# Recognizing a peroxiredoxin with a helical minibinder

A loop tyrosine, with a methionine and lysines close by, is the landmark of this site on a thioredoxin-dependent peroxiredoxin from Chloroflexota. An 84-residue minibinder was varied against it. All structures and binding outcomes came from computed models of the interface, and none was measured.

Target: MPVVGEKAPDFELANQDGQTVRLSDFRGKKVVLFAFPKAGTSGCTTQACGLRDEFPHIEGANAVVLGLSPDQPEDLKKWQTEENLPYDLLSDPEHTVLDAWGVWGEKSMYGKTYMGVIRSHWIIDEAGTVADAHIKVSPQKSVEFVRKFLAE

Starting binder: DKEEESVMQQFGIFGFELLMDKALEKASTREGFDQFLVDEMEEGVEEMSRSTGESVDDLRRELREFRQRSVEIMWRIFQRARAQ

In silico complex, binder last:
């Protein structure tokens, strides 16, 4: 589980086009990594579109955005296209990376307990160190925290 | 209020508080609040089904029945939170 001040665990995942993406590919830039439960849902769309709308500011801070979910690449591609998301979405269908990042966890709704994605985001600095982290965050607060962090 | 506590406990207290925080940013009308609840619960159905093996259709039915009996109470709680 990555904590602020530690090296972010590297990973290798397929993006929405089936192309391999590694976290280490982005050394020299900040990475806004956000974890979300399911592409195409209202909360996930709010988070993703909020980051899209902030994308000029994020790029101006020498940062990129990566989304992370257990969705298949095809579903991620469809959502990316529908919402005009200008950044990569990474497929973790076995939740291996989500587990390693501590955000595949127990959730409850309507008295039922189940495993799922705990909505979160991190900012990884240019050297690959975790600079900020917000676990169990609402879609709107996630966007606000990213904006504030990158504005200093 | 016993009815409000029962609804919050059935949903899960922490999850309910997060749900209301999200609703405050998304919904301003009763119709918008109703649609927000549908959207949020649909997000959870897929994860619950994958984790528990329960049918998506069965879970949807259970959550729809919960919404139908609880939406007036949830709206009342939401309106009080908005008055802040």
């Amino acid at each position: 589980m990555p904590v602020v001040g530690e090296k972010a665990p590297d990973f290798e995942l397929a993006n929405q086009d089936g192309q391999t993406v590694r976290l280490s590919d982005f050394r020299g830039k900040k990475v806004v990594l956000f974890a979300f439960p399911k592409a195409g849902t209202s909360g996930c769309t709010t988070q993703a579109c909020g980051l899209r709308d902030e994308f000029p500011h994020i790029e101006g801070a020498n940062a990129v955005v990566l989304g992370l979910s257990p969705d298949q690449p095809e579903d991620l591609k469809k959502w990316q296209t529908e919402e005009n998301l200008p950044y990569d979405l990474l497929s973790d269908p076995e939740h291996t990376v989500l587990d390693a990042w501590g955000v595949w966890g127990e959730k409850s709704m309507y008295g039922k307990t189940y495993m799922g994605v705990i909505r979160s985001h991190w900012i990884i600095d240019e050297a690959g160190t975790v600079a900020d982290a917000h676990i169990k965050v609402s879609p709107q607060k996630s966007v606000e925290f990213v904006r504030k962090f990158l504005a200093e | 209020d016993k009815e409000e506590e029962s609804v919050m406990q059935q949903f899960g207290i922490f999850g309910f508080e997060l749900l209301m925080d999200k609703a405050l940013e998304k919904a301003s009308t009763r119709e918008g609040f109703d649609q927000f609840l549908v959207d949020e619960m649909e997000e959870g159905v897929e994860e619950m089904s994958r984790s528990t093996g329960e049918s998506v259709d069965d879970l949807r039915r259970e959550l729809r029945e919960f919404r139908q009996r609880s939406v007036e109470i949830m709206w009342r709680i939401f309106q009080r939170a908005r008055a802040q």

At the start, binder helices 1 and 4 met the target's Y110, helix 2 lay along target residues K136 to Q140, and helix 3 reached target P37, K107 and R119. Each mutant was made from, and compared with, the best design so far, called the working design.

## 1. D21E and M41E

Binder D21, in helix 2, grazed target K141, while M41, in helix 3, brushed target M109. The predicted effect was positive, and both mutations were kept. E21 had no lasting partner, but E41 lay against target M109 and Y110 and hydrogen-bonded to the tyrosine. That bond may explain the gain, although the mutations were not separated.

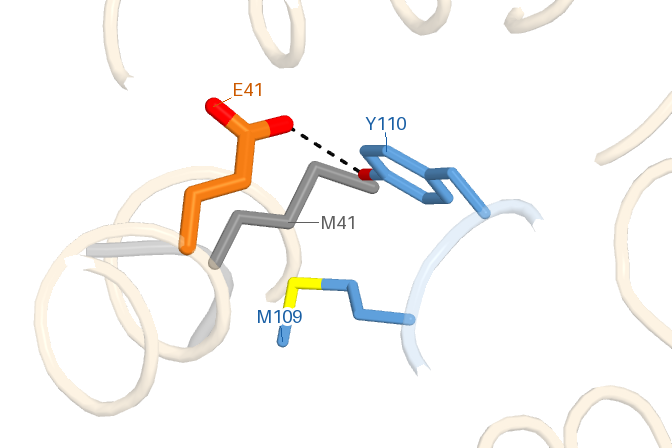
M41E beside target M109 and Y110, with the old side chain gray, the new one orange and target residues blue. Only one of the repeated predictions is pictured each time, with dashes for its possible hydrogen bonds; some don't hold up in repeat predictions, and the text doesn't count them.

## 2. L37K and E47S

In helix 3, L37 lightly touched target Y110. Binder E47 sat against target P37, Y114 and G116, forming a salt bridge to K107 and a hydrogen bond to the V117 backbone. The mutant ranked far worse and was dropped. It could not be placed reliably, perhaps because serine lacks the reach and charge of glutamate, though L37K may also have contributed.

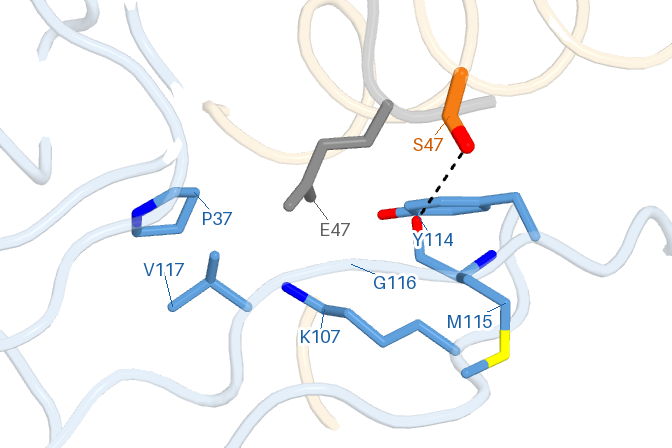
E47S among target P37, K107, Y114 and V117.

## 3. E54R

E54, in a binder loop, formed a salt bridge with target K112. Reversing its charge left predicted binding about the same, and E54 stayed. R54 put a positive charge near that lysine, while binder R50 gained contact with target P70. The original salt bridge probably contributed little.

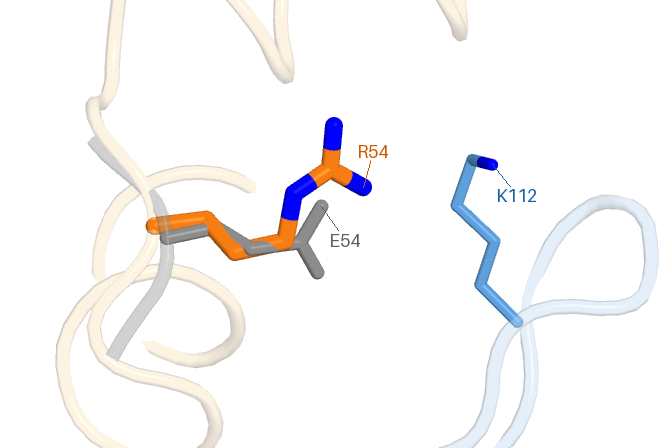
E54R next to target K112.

## 4. E25Y

E25, in helix 2, was hydrogen-bonded to target S138. The mutant was predicted to bind more tightly and became the working design. Y25 rested on target Q140, and binder Q10 gained backbone hydrogen bonds with target S108 and Y110. A broad ring may cover this surface better than a carboxylate.

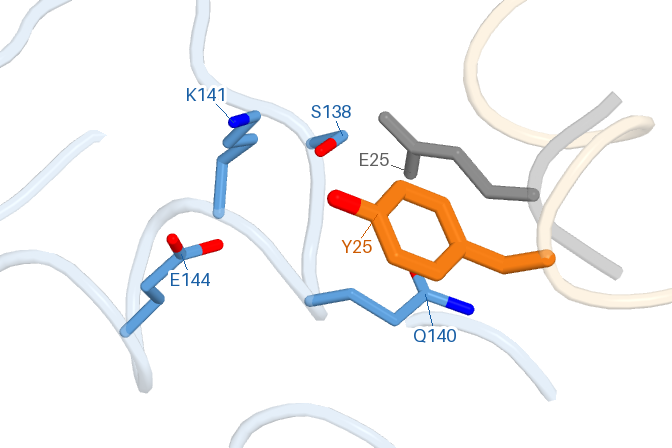
E25Y near target S138, Q140, K141 and E144.

## 5. E47H and R67L

Binder E47 still linked target K107 and the V117 backbone, while R67, in helix 4, leaned on target Y110. By the model, this mutant was far less likely to bind, and it was set aside. No dependable binding arrangement emerged. As in mutant 2, loss of the carboxylate was a plausible cause, but the accompanying mutation prevented a firm assignment.

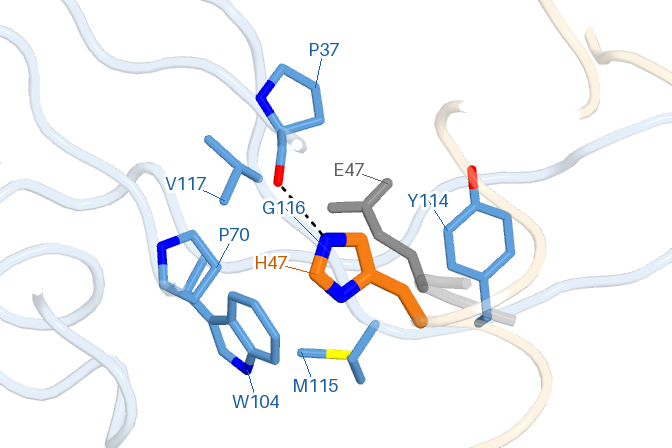
E47H among target P37, Y114, G116 and V117.

## 6. F14I and L18Q

In helix 2, F14 skimmed target K136 and L18 lay against target S138. The predicted effect was strongly negative, so neither mutation was kept. I14 made no persistent contact, Q18 only grazed target K136, and binder Q10 lost backbone bonds to target S108 and Y110. The original hydrophobic pair may have helped seat the neighboring helix.

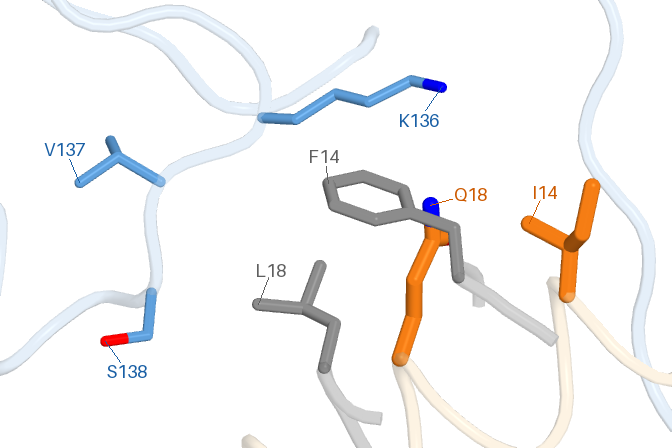
F14I and L18Q opposite target K136, V137 and S138.

## 7. E46Q

E46, in helix 3, formed a salt bridge with target K38. The mutation was predicted to stabilize the complex and was carried forward. Q46 still touched the lysine, while binder R50 gained a hydrogen bond to the target's P37 backbone and contact with P70. Removing the charge may have freed R50, outweighing the bonds binder E43 lost to the target's G43 and C44 backbone.

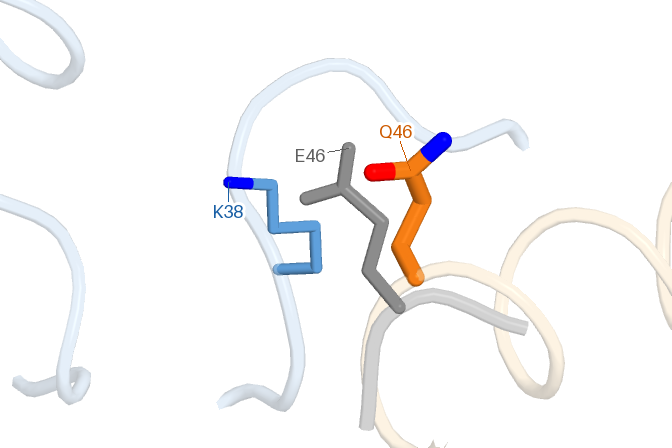
E46Q beside target K38.

## 8. F14A

Binder F14 made only glancing contact with target K136. With alanine there, the design was predicted to bind more weakly, and F14 was retained. A14 still grazed the lysine, but binder Q10 lost its packing and backbone bond with target Y110. The ring seemed to support the interface indirectly, consistent with mutant 6.

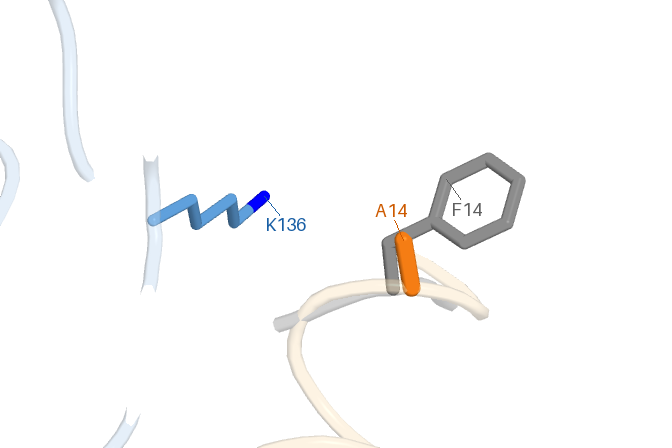
F14A beside target K136.

## 9. E43R and R67V

E43, in helix 3, nestled against target P37 and T41, hydrogen-bonding to T41 and pairing with R119. Binder R67 touched target Y110. The mutations were predicted to destabilize the complex greatly and were discarded. The binder's placement became uncertain. Repulsion between R43 and target R119 is a reasonable explanation, though R67V was not tested alone.

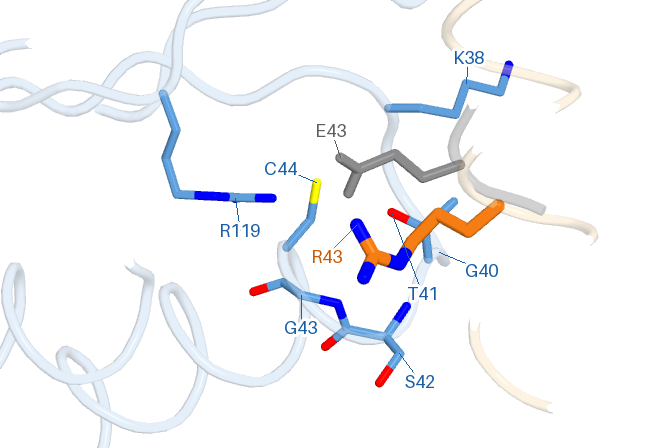
E43R, overlaid on the earlier design's pose, near target T41, C44 and R119.

## 10. G44S and Q46D

In helix 3, G44 lay just within reach of target M109 and Y114, and Q46 touched target K38. This pair ranked far worse, leaving the working design unchanged. S44 met target M109 and hydrogen-bonded to Y114, and D46 formed a salt bridge with target K38. However, binder Q10 lost backbone bonds and binder F11 left target M109. The new contacts may have come at the expense of helix 1's fit.

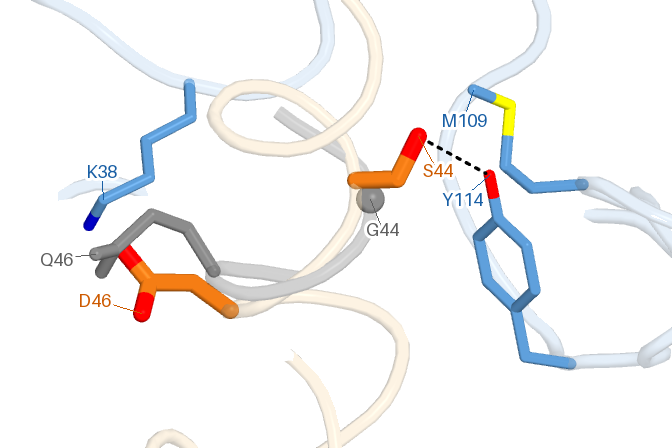
G44S and Q46D with target K38, M109 and Y114.

## 11. E41F

Binder E41 contacted target M109 and Y110 and hydrogen-bonded to the latter. The predicted effect of phenylalanine was negative, so glutamate stayed. F41 merely brushed target M109, as the original methionine had. This position apparently favored a polar partner for the tyrosine over hydrophobic bulk.

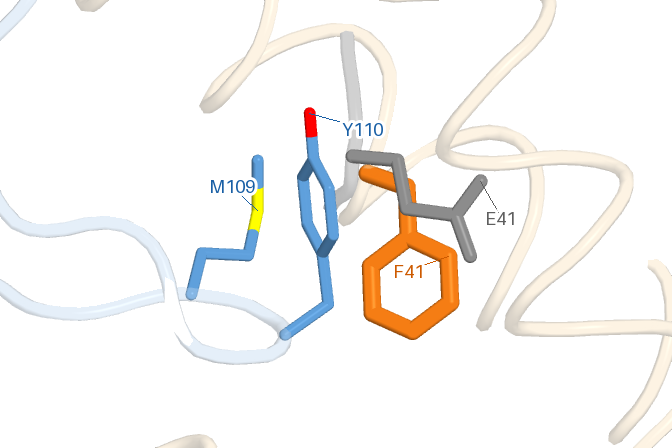
E41F beside target M109 and Y110.

## 12. Q10F

Q10, in helix 1, lay against target Y110 and G111 and made backbone hydrogen bonds with both and with S108. The model judged the mutant less likely to bind, and it was not adopted. F10 still touched target Y110 but lost the backbone bond to it, keeping the others. The bulkier side chain may have disturbed the main-chain alignment.

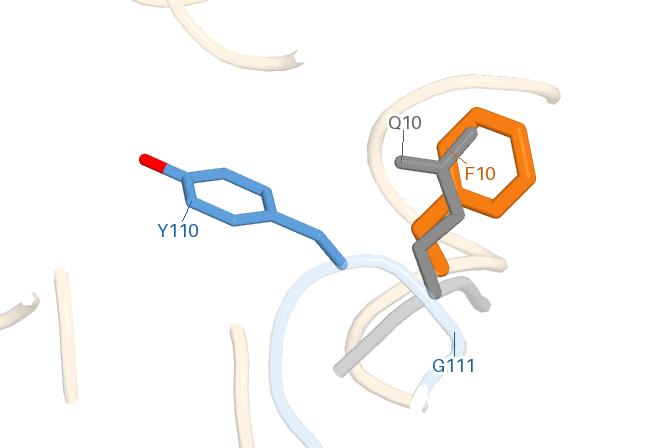
Q10F against target Y110 and G111.

## 13. E40Y and E62W

E40, in helix 3, grazed target M109, and E62, in helix 4, formed a salt bridge with target K112. Much weaker binding was predicted, and both glutamates remained. Y40 settled on target M109 and W62 on target Y110 and K112, but the salt bridge disappeared, and binder Q10, F11 and K22 lost contacts. Together, the rings may have crowded the target loop.

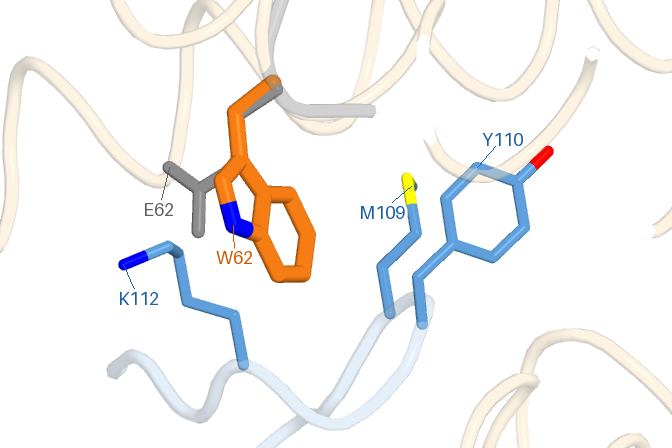
E62W near target M109, Y110 and K112.

## 14. Y25F

Binder Y25 rested on target Q140. Removing its hydroxyl had an essentially neutral predicted effect, and tyrosine was kept. F25 touched target Q140 and K141, suggesting that the ring was the useful feature in mutant 4.

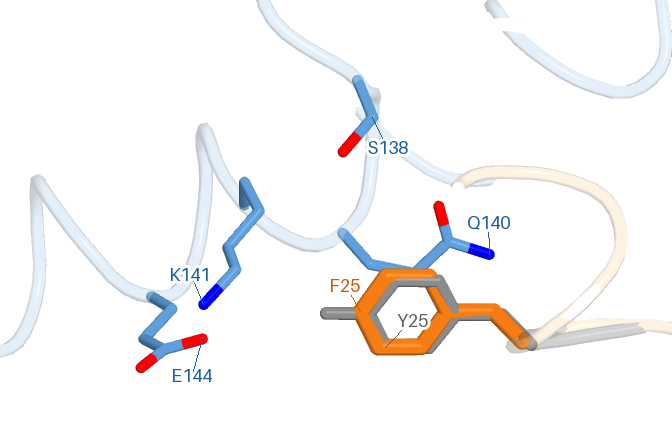
Y25F near target S138, Q140, K141 and E144.

## 15. E21Q and E43Y

Binder E21 by now hydrogen-bonded to target S138, while E43 engaged target P37, T41 and R119. The mutant was far less likely to bind, by the model, and was rejected. No convincing complex formed. As in mutant 9, removing the acidic partner of target R119 was a likely cause, although E21Q could share the blame.

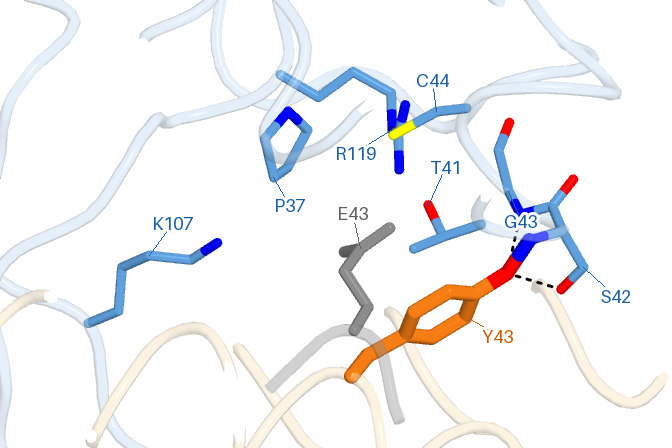
E43Y among target P37, T41, K107 and R119.

## 16. L18A and D39S

Binder L18 contacted target S138, and D39, in helix 3, contacted target S42. Shortening both had a strongly negative predicted effect, and neither change survived. A18 lost steady contact, S39 scarcely reached target S42, and binder E21, K22 and K26 also lost interactions. Helix 2 may have become poorly seated.

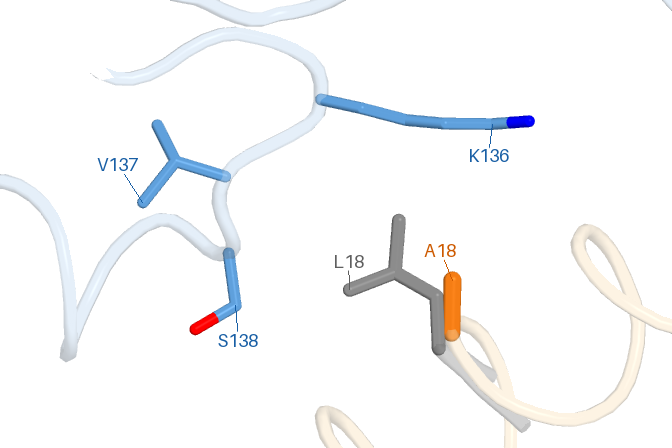
L18A opposite target K136, V137 and S138.

## 17. K22E and F66L

K22, in helix 2, lay against target S138 and P139, and F66, in helix 4, against target Y110. The mutant ranked better and became the working design. Both new residues kept those partners. Binder L18 gained contact with target K136 and binder K26 bonded to target S42, although binder E43 lost its bond to target T41. Glutamate may better suit a position that initially lay near target R119, but neither mutation can be credited alone.

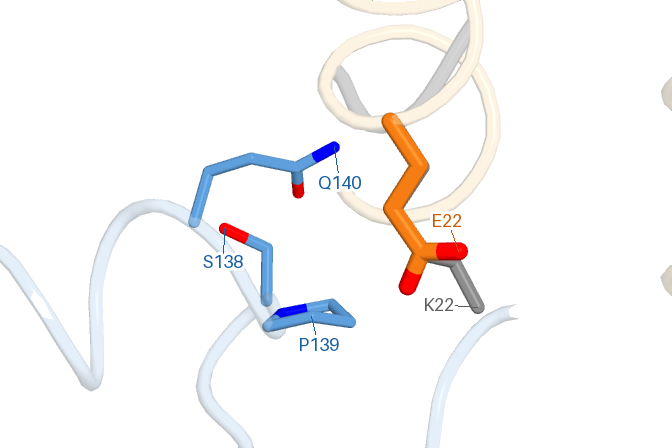
K22E beside target S138, P139 and Q140.

## The resulting design

The best design carried D21E, K22E, E25Y, M41E, E46Q and F66L. It ranked far better than the start, and its interface was predicted with confidence.

Final binder: DKEEESVMQQFGIFGFELLMEEALYKASTREGFDQFLVDEEEEGVQEMSRSTGESVDDLRRELRELRQRSVEIMWRIFQRARAQ

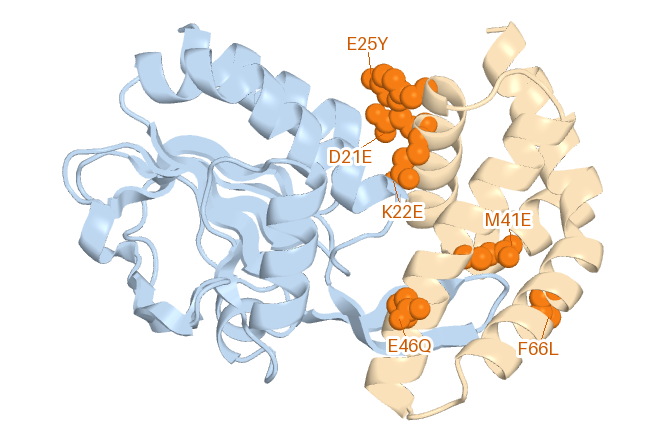
The whole final complex, with the target pale blue, the binder pale orange and side chains that differ from the start as orange spheres.

## What the target wants

The predictions favored glutamates at binder positions 43 and 47, facing target R119 and K107. Every mutant that replaced either fared far worse, though each carried another mutation. Around target Y110, they favored a hydrogen-bonding glutamate at binder position 41 and glutamine at 10, with its backbone paired to the loop. Along helix 2, they favored aromatic rings at 14 and 25 and, on evidence from paired mutations, leucine at 18 and glutamate at 22. Neutral glutamine was preferred at 46.

The predictions argued against phenylalanine at binder position 10 or 41, large rings at 40 and 62 together, and serine at 44 combined with aspartate at 46. A salt bridge was not automatically valuable, and added contacts were a poor trade when the backbone bonds of binder Q10 gave way.